A lysine on a loop, just ahead of a helix bearing two adjacent phenylalanines, marks this site on an Alba-like domain-containing DNA/RNA-binding protein from flowering plants (Mesangiospermae). The binder is an antibody Fv. All structures and all gains or losses in binding are computed, and none has been checked by measurement.

Target: MEGITEGVNKMSVSETQKKNRIQVSNTKKSLFFYVNLSKRYMQQYNEVELSALGMAISTVVTIAEILKNNGFAVEKKIRTLTVDMRDDPGARPIPKAKIEIVLGKTEKFDELMAAEAEQNGDNEEQQN

Starting design: VH: QVQLVQSGAEVKKPGASVKVSCKGSGYTFTEYSLHWVRQAPGQRLEWIGEIDPDYDFSYYNQKFKGRVTLTVDISASTAYMELSSLRSEDTAVYYCARLLLFTPNTDDKEVWGQGTLVTVSS VL: DVVMTQSPLSLPVTPGEPASISCRSSQSLYNGLGFNALNWYLQKPGQSPQLLIYGASNRASGVPDRFSGSGSGTDFTLKISRVEAEDVGVYYCMQQVTTPLTFGQGTKVEIK

Structure prediction before any mutation:
Amino acid sequence: MEGITEGVNKMSVSETQKKNRIQVSNTKKSLFFYVNLSKRYMQQYNEVELSALGMAISTVVTIAEILKNNGFAVEKKIRTLTVDMRDDPGARPIPKAKIEIVLGKTEKFDELMAAEAEQNGDNEEQQN
Amino acid sequence: QVQLVQSGAEVKKPGASVKVSCKGSGYTFTEYSLHWVRQAPGQRLEWIGEIDPDYDFSYYNQKFKGRVTLTVDISASTAYMELSSLRSEDTAVYYCARLLLFTPNTDDKEVWGQGTLVTVSS
Amino acid sequence: DVVMTQSPLSLPVTPGEPASISCRSSQSLYNGLGFNALNWYLQKPGQSPQLLIYGASNRASGVPDRFSGSGSGTDFTLKISRVEAEDVGVYYCMQQVTTPLTFGQGTKVEIK
């Protein structure tokens, strides 16, 4: 019997503590939103962390593959795990699959970002 | 029932700015991004940009090159599109939309606002 | 930008007969998720666009089964098996493979 109380103790780390972390949903935002936000986080922080639960896992993998195939990113770390999710306090946890992917800038990242800005005629300041 | 309700028609002079509102109801506003699309008379639809309230992040069609700003007011469940330095070719119906993403097994529906006519005339 | 080209641009139809609309893209719409990122819309007179088909071949919720989409890569087709009077309007294809999202010129379907 696993130690259920260990999974719910106050020693849990906050889900929002890192500035370069993106939690991907499977239907609610476009892939382009996630791709562009990832580029901005890599530009600002050198790395981006992508995470997804359950059915959104295929979406996060697709985002990572788009960035890698277009030459912007190299994969630094891939981690899979099972997390317990609760609907209500005191409810029995339901296990869900989770993936975490860390992507870093390629050697050509800055060159590719500059080329995109020139092609689009946009060399403006950062967006949010 | 998910709805997007836009502000009323506007008449503007060249060089002015316009701010169109889009109020969402029937869903959790911060869970979905919104898109803005326009249609000049007799012309095809043209995508303007996407805004996500949760990440406070927006991304634009480069054609509008610094003239468009998308914002949200989460407490009012309302998105705004502001277009500055208006020209006569900006005369169009402006739509906000919660576009259906390409994942085919969702019950979510694509929802469009009713459109806002912006007329730019000297 | 991905150029979307529709044909025909005007399509007068007889009620009860089939209709077919073609959409061609300047680059492949096959994406990394394993499907073609092409949508079809109908804009009825005085109304907002409504989604008919997503992912080239999937009917949106509430869309009658007389509408079907097919094609892959750069060539796509919307078919209406039996045109009804309520089907009049302008049909657009749209790509979601890259930004900016782009639409075709439209095909005006009207009863002759």

Binder residues carry H: or L: for the heavy or light chain and are numbered sequentially along each; unprefixed residues are the target's. At the start, that lysine, Lys29, pairs with H:Asp52. Each mutant is built on and compared with the best design so far, called the reference.

## Mutant 1

H:D54E/H:P104S alters a CDR-H2 aspartate that grazes Lys29 and a CDR-H3 proline with no stable contact. With these changes, the binder is predicted to bind more strongly, and it becomes the reference. H:Glu54 forms a salt bridge with Lys29, H:Ser104 brushes Thr27, and H:Tyr59 gains contacts with Ser30, Phe32 and Phe33. The longer acid probably reaches the lysine more easily, though either change could contribute.

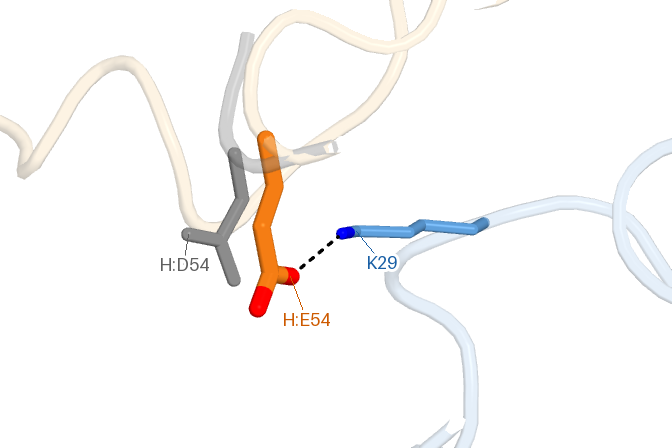
H:D54E beside Lys29, with the old side chain in gray, the new in orange and target residues in blue. These views use one predicted model apiece and draw its polar contacts as dashes; some don't hold up in repeat predictions, and the text doesn't count them.

## Mutant 2

H:S33R/H:E50L replaces a CDR-H1 serine that lies against Lys29 and shares a backbone hydrogen bond with Lys28, and a CDR-H2 glutamate that hydrogen-bonds to Ser30. The modelled complex shows greatly impaired binding, so the reference stays. The antibody docks differently, with H:Arg33 pairing with Glu125 and H:Leu50 skimming Gln127. Arginine may fit poorly beside two lysines, and leucine cannot replace glutamate's hydrogen bonds.

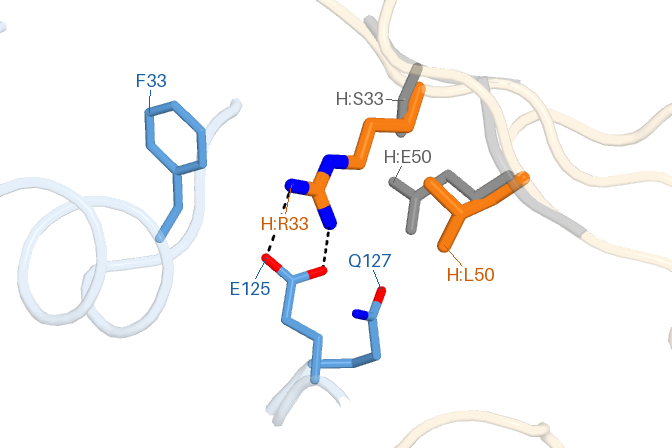
H:S33R/H:E50L with Phe33, Glu125 and Gln127, the old binder overlaid on the new pose.

## Mutant 3

H:S33D/L:T99S changes the same serine and a CDR-L3 threonine resting on Phe32. The pair makes predicted binding much weaker and is dropped. No reliable binding arrangement emerges, so contacts cannot explain the loss.

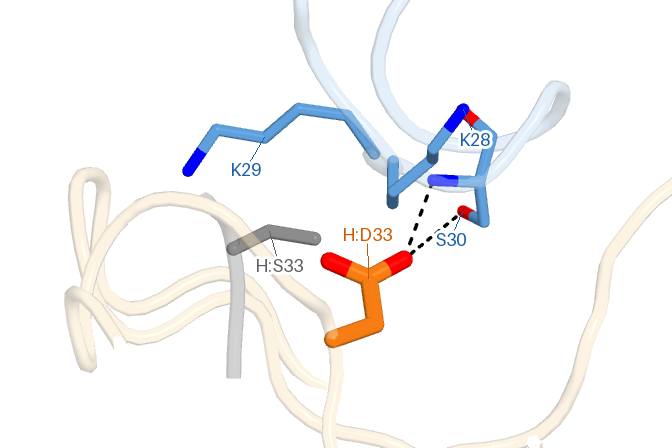
H:S33D with Lys28, Lys29 and Ser30.

## Mutant 4

H:L101Y/L:V97A changes a CDR-H3 leucine touching Ser30 and a CDR-L3 valine grazing Phe32. It yields a binder predicted to be tighter, and both changes are kept. H:Tyr101 spans Lys28, Lys29 and Ser30, while L:Ala97 still only grazes Phe32. Broader coverage of the loop plausibly outweighs a lost hydrogen bond from H:Asp108 to Thr27, although the tyrosine is not tested alone.

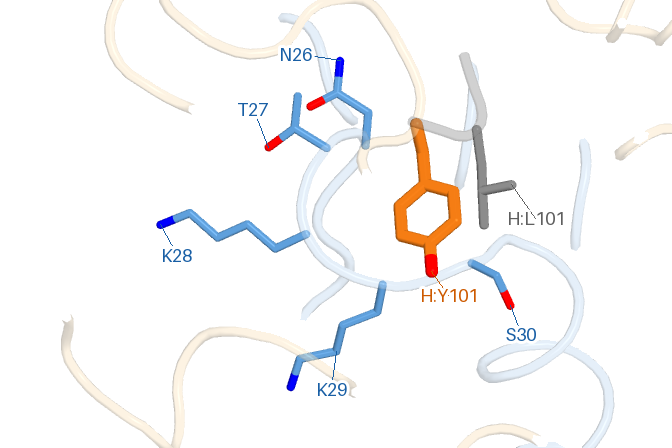
H:L101Y along the loop from Asn26 to Ser30.

## Mutant 5

H:E31R/H:Y101W/L:A97R/L:T98V replaces Lys28's salt-bridge partner in CDR-H1, the new tyrosine, and two CDR-L3 residues at the edge of Phe32. Its computed binding is far inferior to that of the reference, which stands. H:Arg31 hardly meets the lysines, H:Trp101 slides to Ser30, Leu31 and Phe32, and the light-chain pair remains peripheral. In the shifted pose, H:Ser33 loses the loop. Charge repulsion at H:Arg31 and the bulkier side chains are likely contributors.

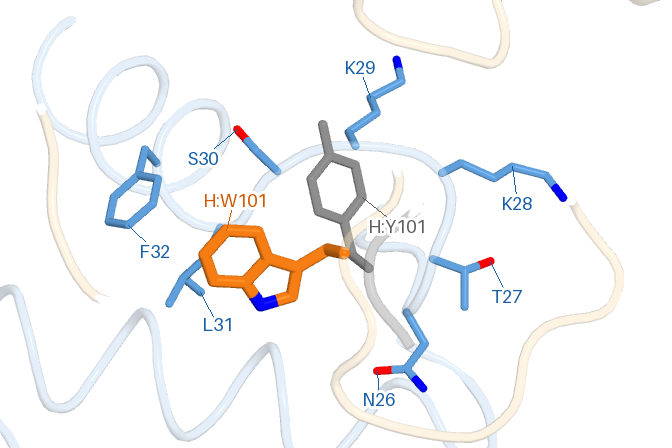
H:Y101W with the stretch from Asn26 to Phe32.

## Mutant 6

H:E31D/H:Y101L shortens the acid paired with Lys28 and removes the ring spanning Lys28 to Ser30. So changed, the binder is expected to bind less strongly, and neither change is kept. H:Asp31 contacts Thr27 and makes no salt bridge, while H:Leu101 touches the same residues as the tyrosine. Aspartate may be too short, and leucine may cover the loop less well.

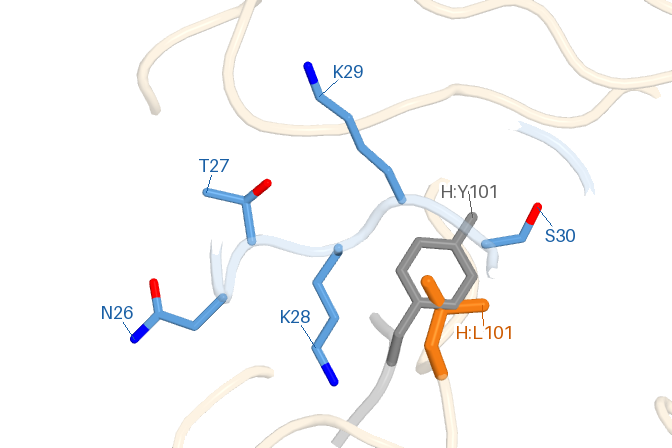
H:Y101L beside Asn26 through Ser30.

## Mutant 7

H:Y32R/H:F57N replaces a CDR-H1 ring lying on Lys28 and a CDR-H2 ring set against Phe33, Asn36, Leu37 and Arg40. Predicted binding is severely impaired, and the reference is retained. The model finds no dependable pose. Lost packing on the helix and a positive charge beside Lys28 are both plausible causes.

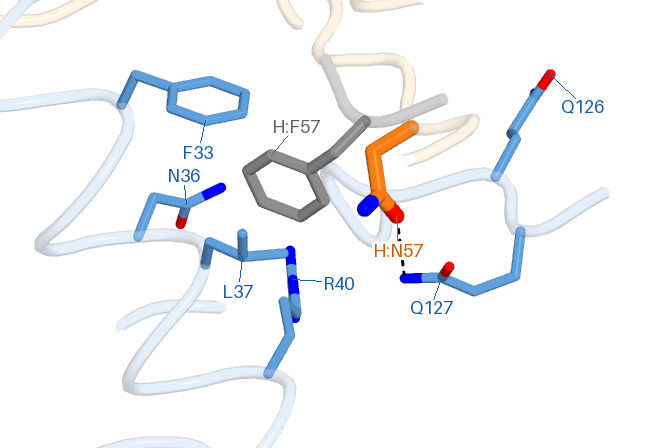
H:F57N with Phe33, Asn36, Leu37, Arg40, Gln126 and Gln127.

## Mutant 8

H:S33V/H:S104Y changes the serine against Lys28 and Lys29 and the one brushing Thr27. It makes computed binding about the same and is not carried forward. H:Val33 rests on Lys29 and Phe33, while H:Tyr104 finds no lasting partner. As the pose shifts, H:Glu50 and H:Tyr59 lose their hydrogen bonds to Ser30. New contacts elsewhere with Phe32, Asn36 and Arg40 may compensate.

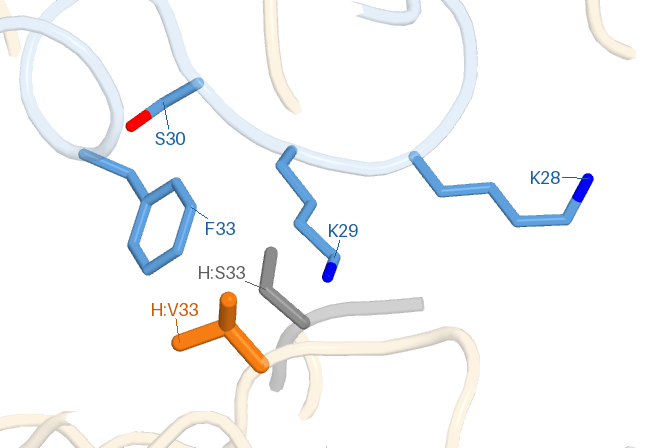
H:S33V with Lys28, Lys29, Ser30 and Phe33.

## Mutant 9

L:Q96L/L:A97L puts leucines at two CDR-L3 positions that graze Phe32. It yields a far looser binder in the prediction and is discarded. L:Leu96 has no stable contact, L:Leu97 stays marginal, and the pose moves. The H:Tyr59 bond to Ser30 disappears, but mutant 8 tolerates that loss, so the contacts explain little. The leucines might disturb the shape of CDR-L3.

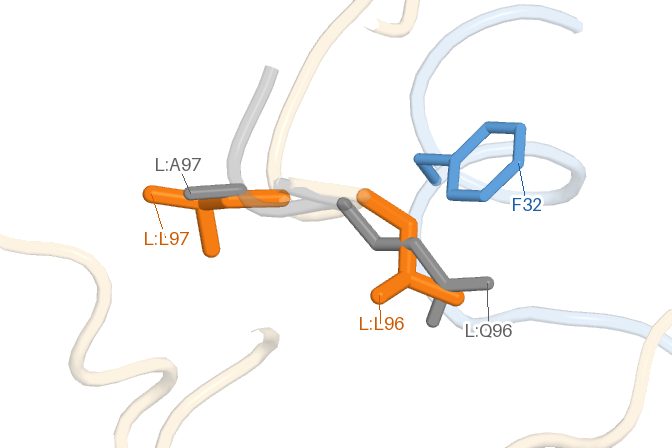
L:Q96L/L:A97L near Phe32, the old binder overlaid on the new pose.

## Mutant 10

H:T30S/H:Y59I/L:L33F/L:A97S alters two marginal contacts, H:Thr30 with Lys29 and L:Ala97 with Phe32, and two fuller ones. H:Tyr59 hydrogen-bonds to Ser30 and lies on Phe32, Phe33 and Asn36, while L:Leu33 in CDR-L1 meets Ser58 and Thr62. Predicted binding is on par with the reference, which remains. H:Ile59 keeps the helix contacts without the hydrogen bond, L:Phe33 meets Thr62 and Glu65, and neither new serine engages. Extra packing on Phe32 and Phe33 in the shifted pose may offset the losses.

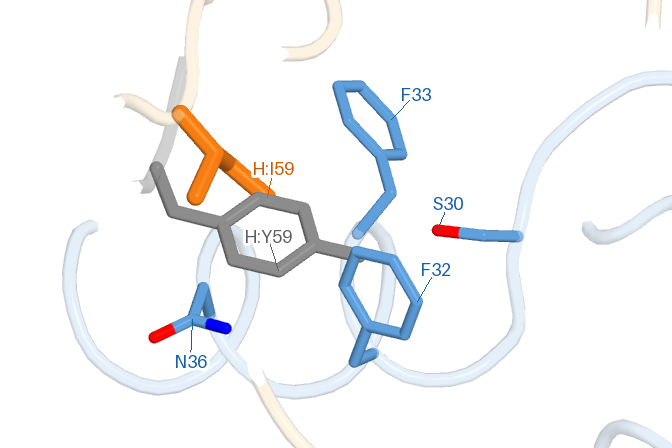
H:Y59I with Ser30, Phe32, Phe33 and Asn36.

## Mutant 11

H:S58A/L:N31H/L:G32P/L:T99D changes a CDR-H2 serine and a CDR-L1 asparagine without stable contacts, a glycine skimming Thr62, and the threonine on Phe32. This binder is predicted to bind more strongly and becomes the reference. L:His31 now sits against Thr62, L:Asp99 stays on Phe32, and H:Ala58 and L:Pro32 make no lasting contact. H:Glu31 and H:Ser33 gain hydrogen bonds to the lysine loop, and H:Glu50 meets Phe33. The histidine contact or a proline-stiffened CDR-L1 could help, but their effects cannot be separated.

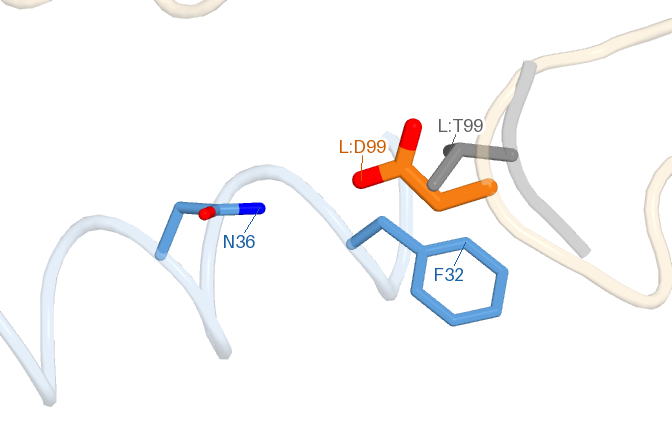
L:T99D with Phe32 and Asn36.

## Mutant 12

H:Y32V/H:Y101N/H:S104A/L:D99T changes the ring on Lys28, the serine near Thr27, the aspartate on Phe32, and H:Tyr101, which now covers Thr27 to Ser30 and hydrogen-bonds to the Ser30 backbone. The modelled complex shows sharply impaired binding, and the set is dropped. H:Val32 and L:Thr99 keep their partners, H:Ala104 has none, and H:Asn101 makes only a hydrogen bond to the Lys29 backbone. The pose shifts, and H:Glu31 and H:Ser33 lose hydrogen bonds to the loop. The smaller side chains probably support that loop less well.

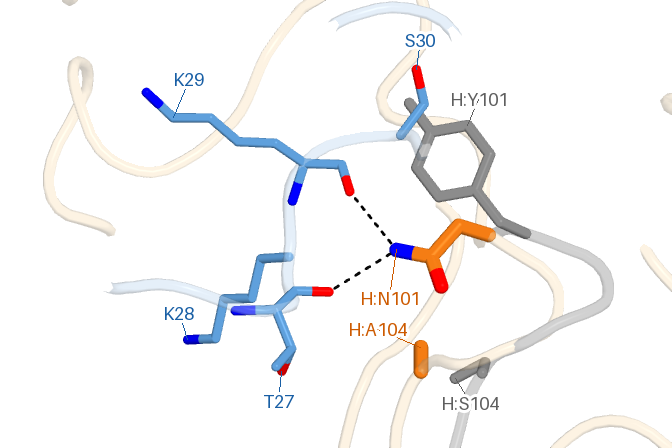
H:Y101N/H:S104A with Thr27 through Ser30, the old binder overlaid on the new pose.

## Mutant 13

H:Y101L/L:A97V reverses mutant 4, replacing the loop-covering tyrosine and the alanine near Phe32. It makes predicted binding weaker, so the reference holds. H:Leu101 touches only Ser30, without a hydrogen bond, and L:Val97 remains marginal. Other CDR-H3 residues gain contacts with Thr27 and Thr59, apparently too little to make up for the ring.

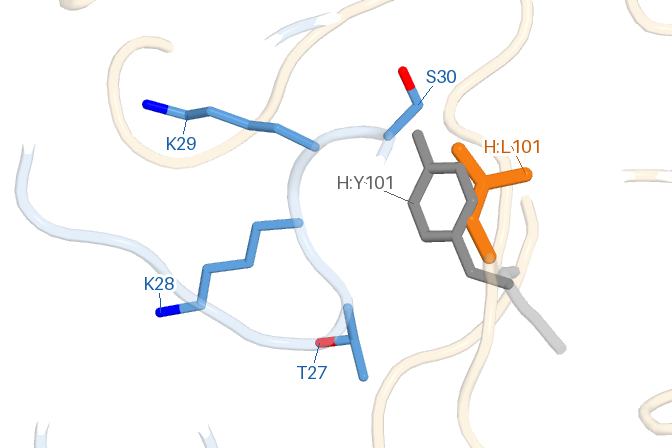
H:Y101L with Thr27, Lys28, Lys29 and Ser30.

## Mutant 14

H:D52E/H:Y59V lengthens the CDR-H2 acid that pairs with Lys29 and touches Phe33, and shrinks the tyrosine linking Ser30 to the helix. It yields a binder computed to be much looser and is not kept. No trustworthy pose is available. Since isoleucine is tolerated in place of H:Tyr59 in mutant 10, suspicion falls on the longer acid, although valine may also be too small.

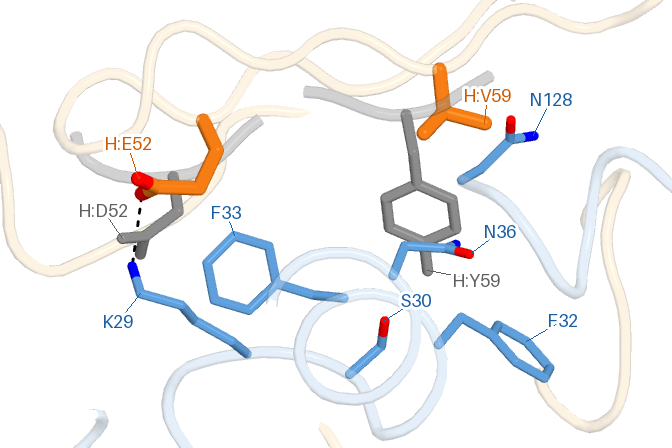
H:D52E/H:Y59V with Lys29, Ser30, Phe32, Phe33, Asn36 and Asn128.

## Mutant 15

H:E50S/H:Y55E/H:N105V/L:D99V replaces the glutamate bonded to Ser30, a CDR-H3 asparagine grazing Thr27 and Met55, and the aspartate on Phe32. It also removes the CDR-H2 tyrosine that lies on Ile22, Lys29, Phe33 and Leu37 and hydrogen-bonds to the Gln23 backbone. Expected binding is far inferior to that of the reference, which stays.

H:Ser50 and H:Val105 disengage. H:Glu55 keeps Phe33 and Leu37 but bonds to Arg40 and Tyr41, while L:Val99 keeps Phe32 and reaches the target's C-terminal tail. These new contacts seem a poor exchange for the aromatic packing and the loop hydrogen bonds lost as the pose shifts.

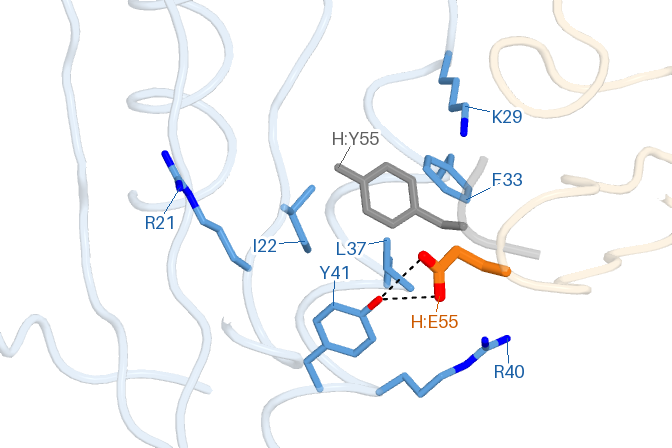
H:Y55E with Arg21, Ile22, Lys29, Phe33, Leu37, Arg40 and Tyr41.

## The resulting design

Mutant 11 is the best overall, carrying H:D54E/H:S58A/H:L101Y/H:P104S/L:N31H/L:G32P/L:V97A/L:T99D. It is predicted to bind far better than the starting design, with a confidently modelled interface.

Final design: VH: QVQLVQSGAEVKKPGASVKVSCKGSGYTFTEYSLHWVRQAPGQRLEWIGEIDPEYDFAYYNQKFKGRVTLTVDISASTAYMELSSLRSEDTAVYYCARLLYFTSNTDDKEVWGQGTLVTVSS VL: DVVMTQSPLSLPVTPGEPASISCRSSQSLYHPLGFNALNWYLQKPGQSPQLLIYGASNRASGVPDRFSGSGSGTDFTLKISRVEAEDVGVYYCMQQATDPLTFGQGTKVEIK

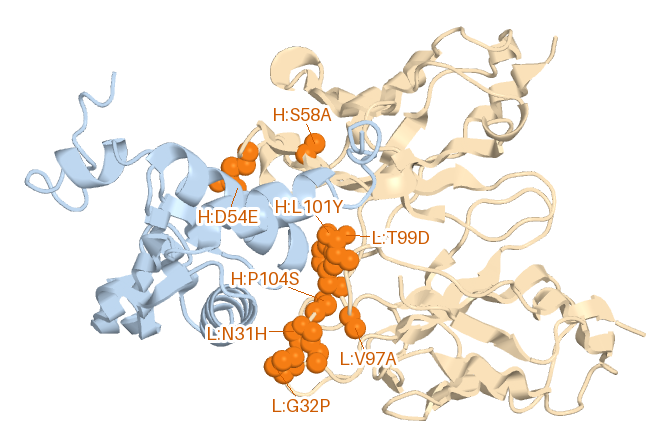
The final complex, with the target in pale blue, the binder in pale orange and side chains that differ from the start as orange spheres.

## What the target wants

The predictions favor acids around the two loop lysines: H:Glu31 for Lys28, and H:Asp52 and H:Glu54 for Lys29, with length apparently mattering as well as charge. They also favor aromatic cover, with H:Tyr32 and H:Tyr101 on the loop and H:Tyr55 and H:Phe57 over Phe33 and Leu37. H:Glu50 and H:Tyr59 hydrogen-bond to Ser30, though other contacts can seemingly compensate. Valine for H:Ser33 and isoleucine for H:Tyr59 are tolerated in the combinations tried. The light chain works at the edge, with L:His31 on Thr62, L:Asp99 on Phe32 and a small L:Ala97 nearby.

The predictions argue against positive charges in CDR-H1, either charge in place of H:Ser33, small or polar substitutes for the central rings, and bulky replacements for L:Ala97. Every mutant combines several changes, so each single-position preference remains an inference.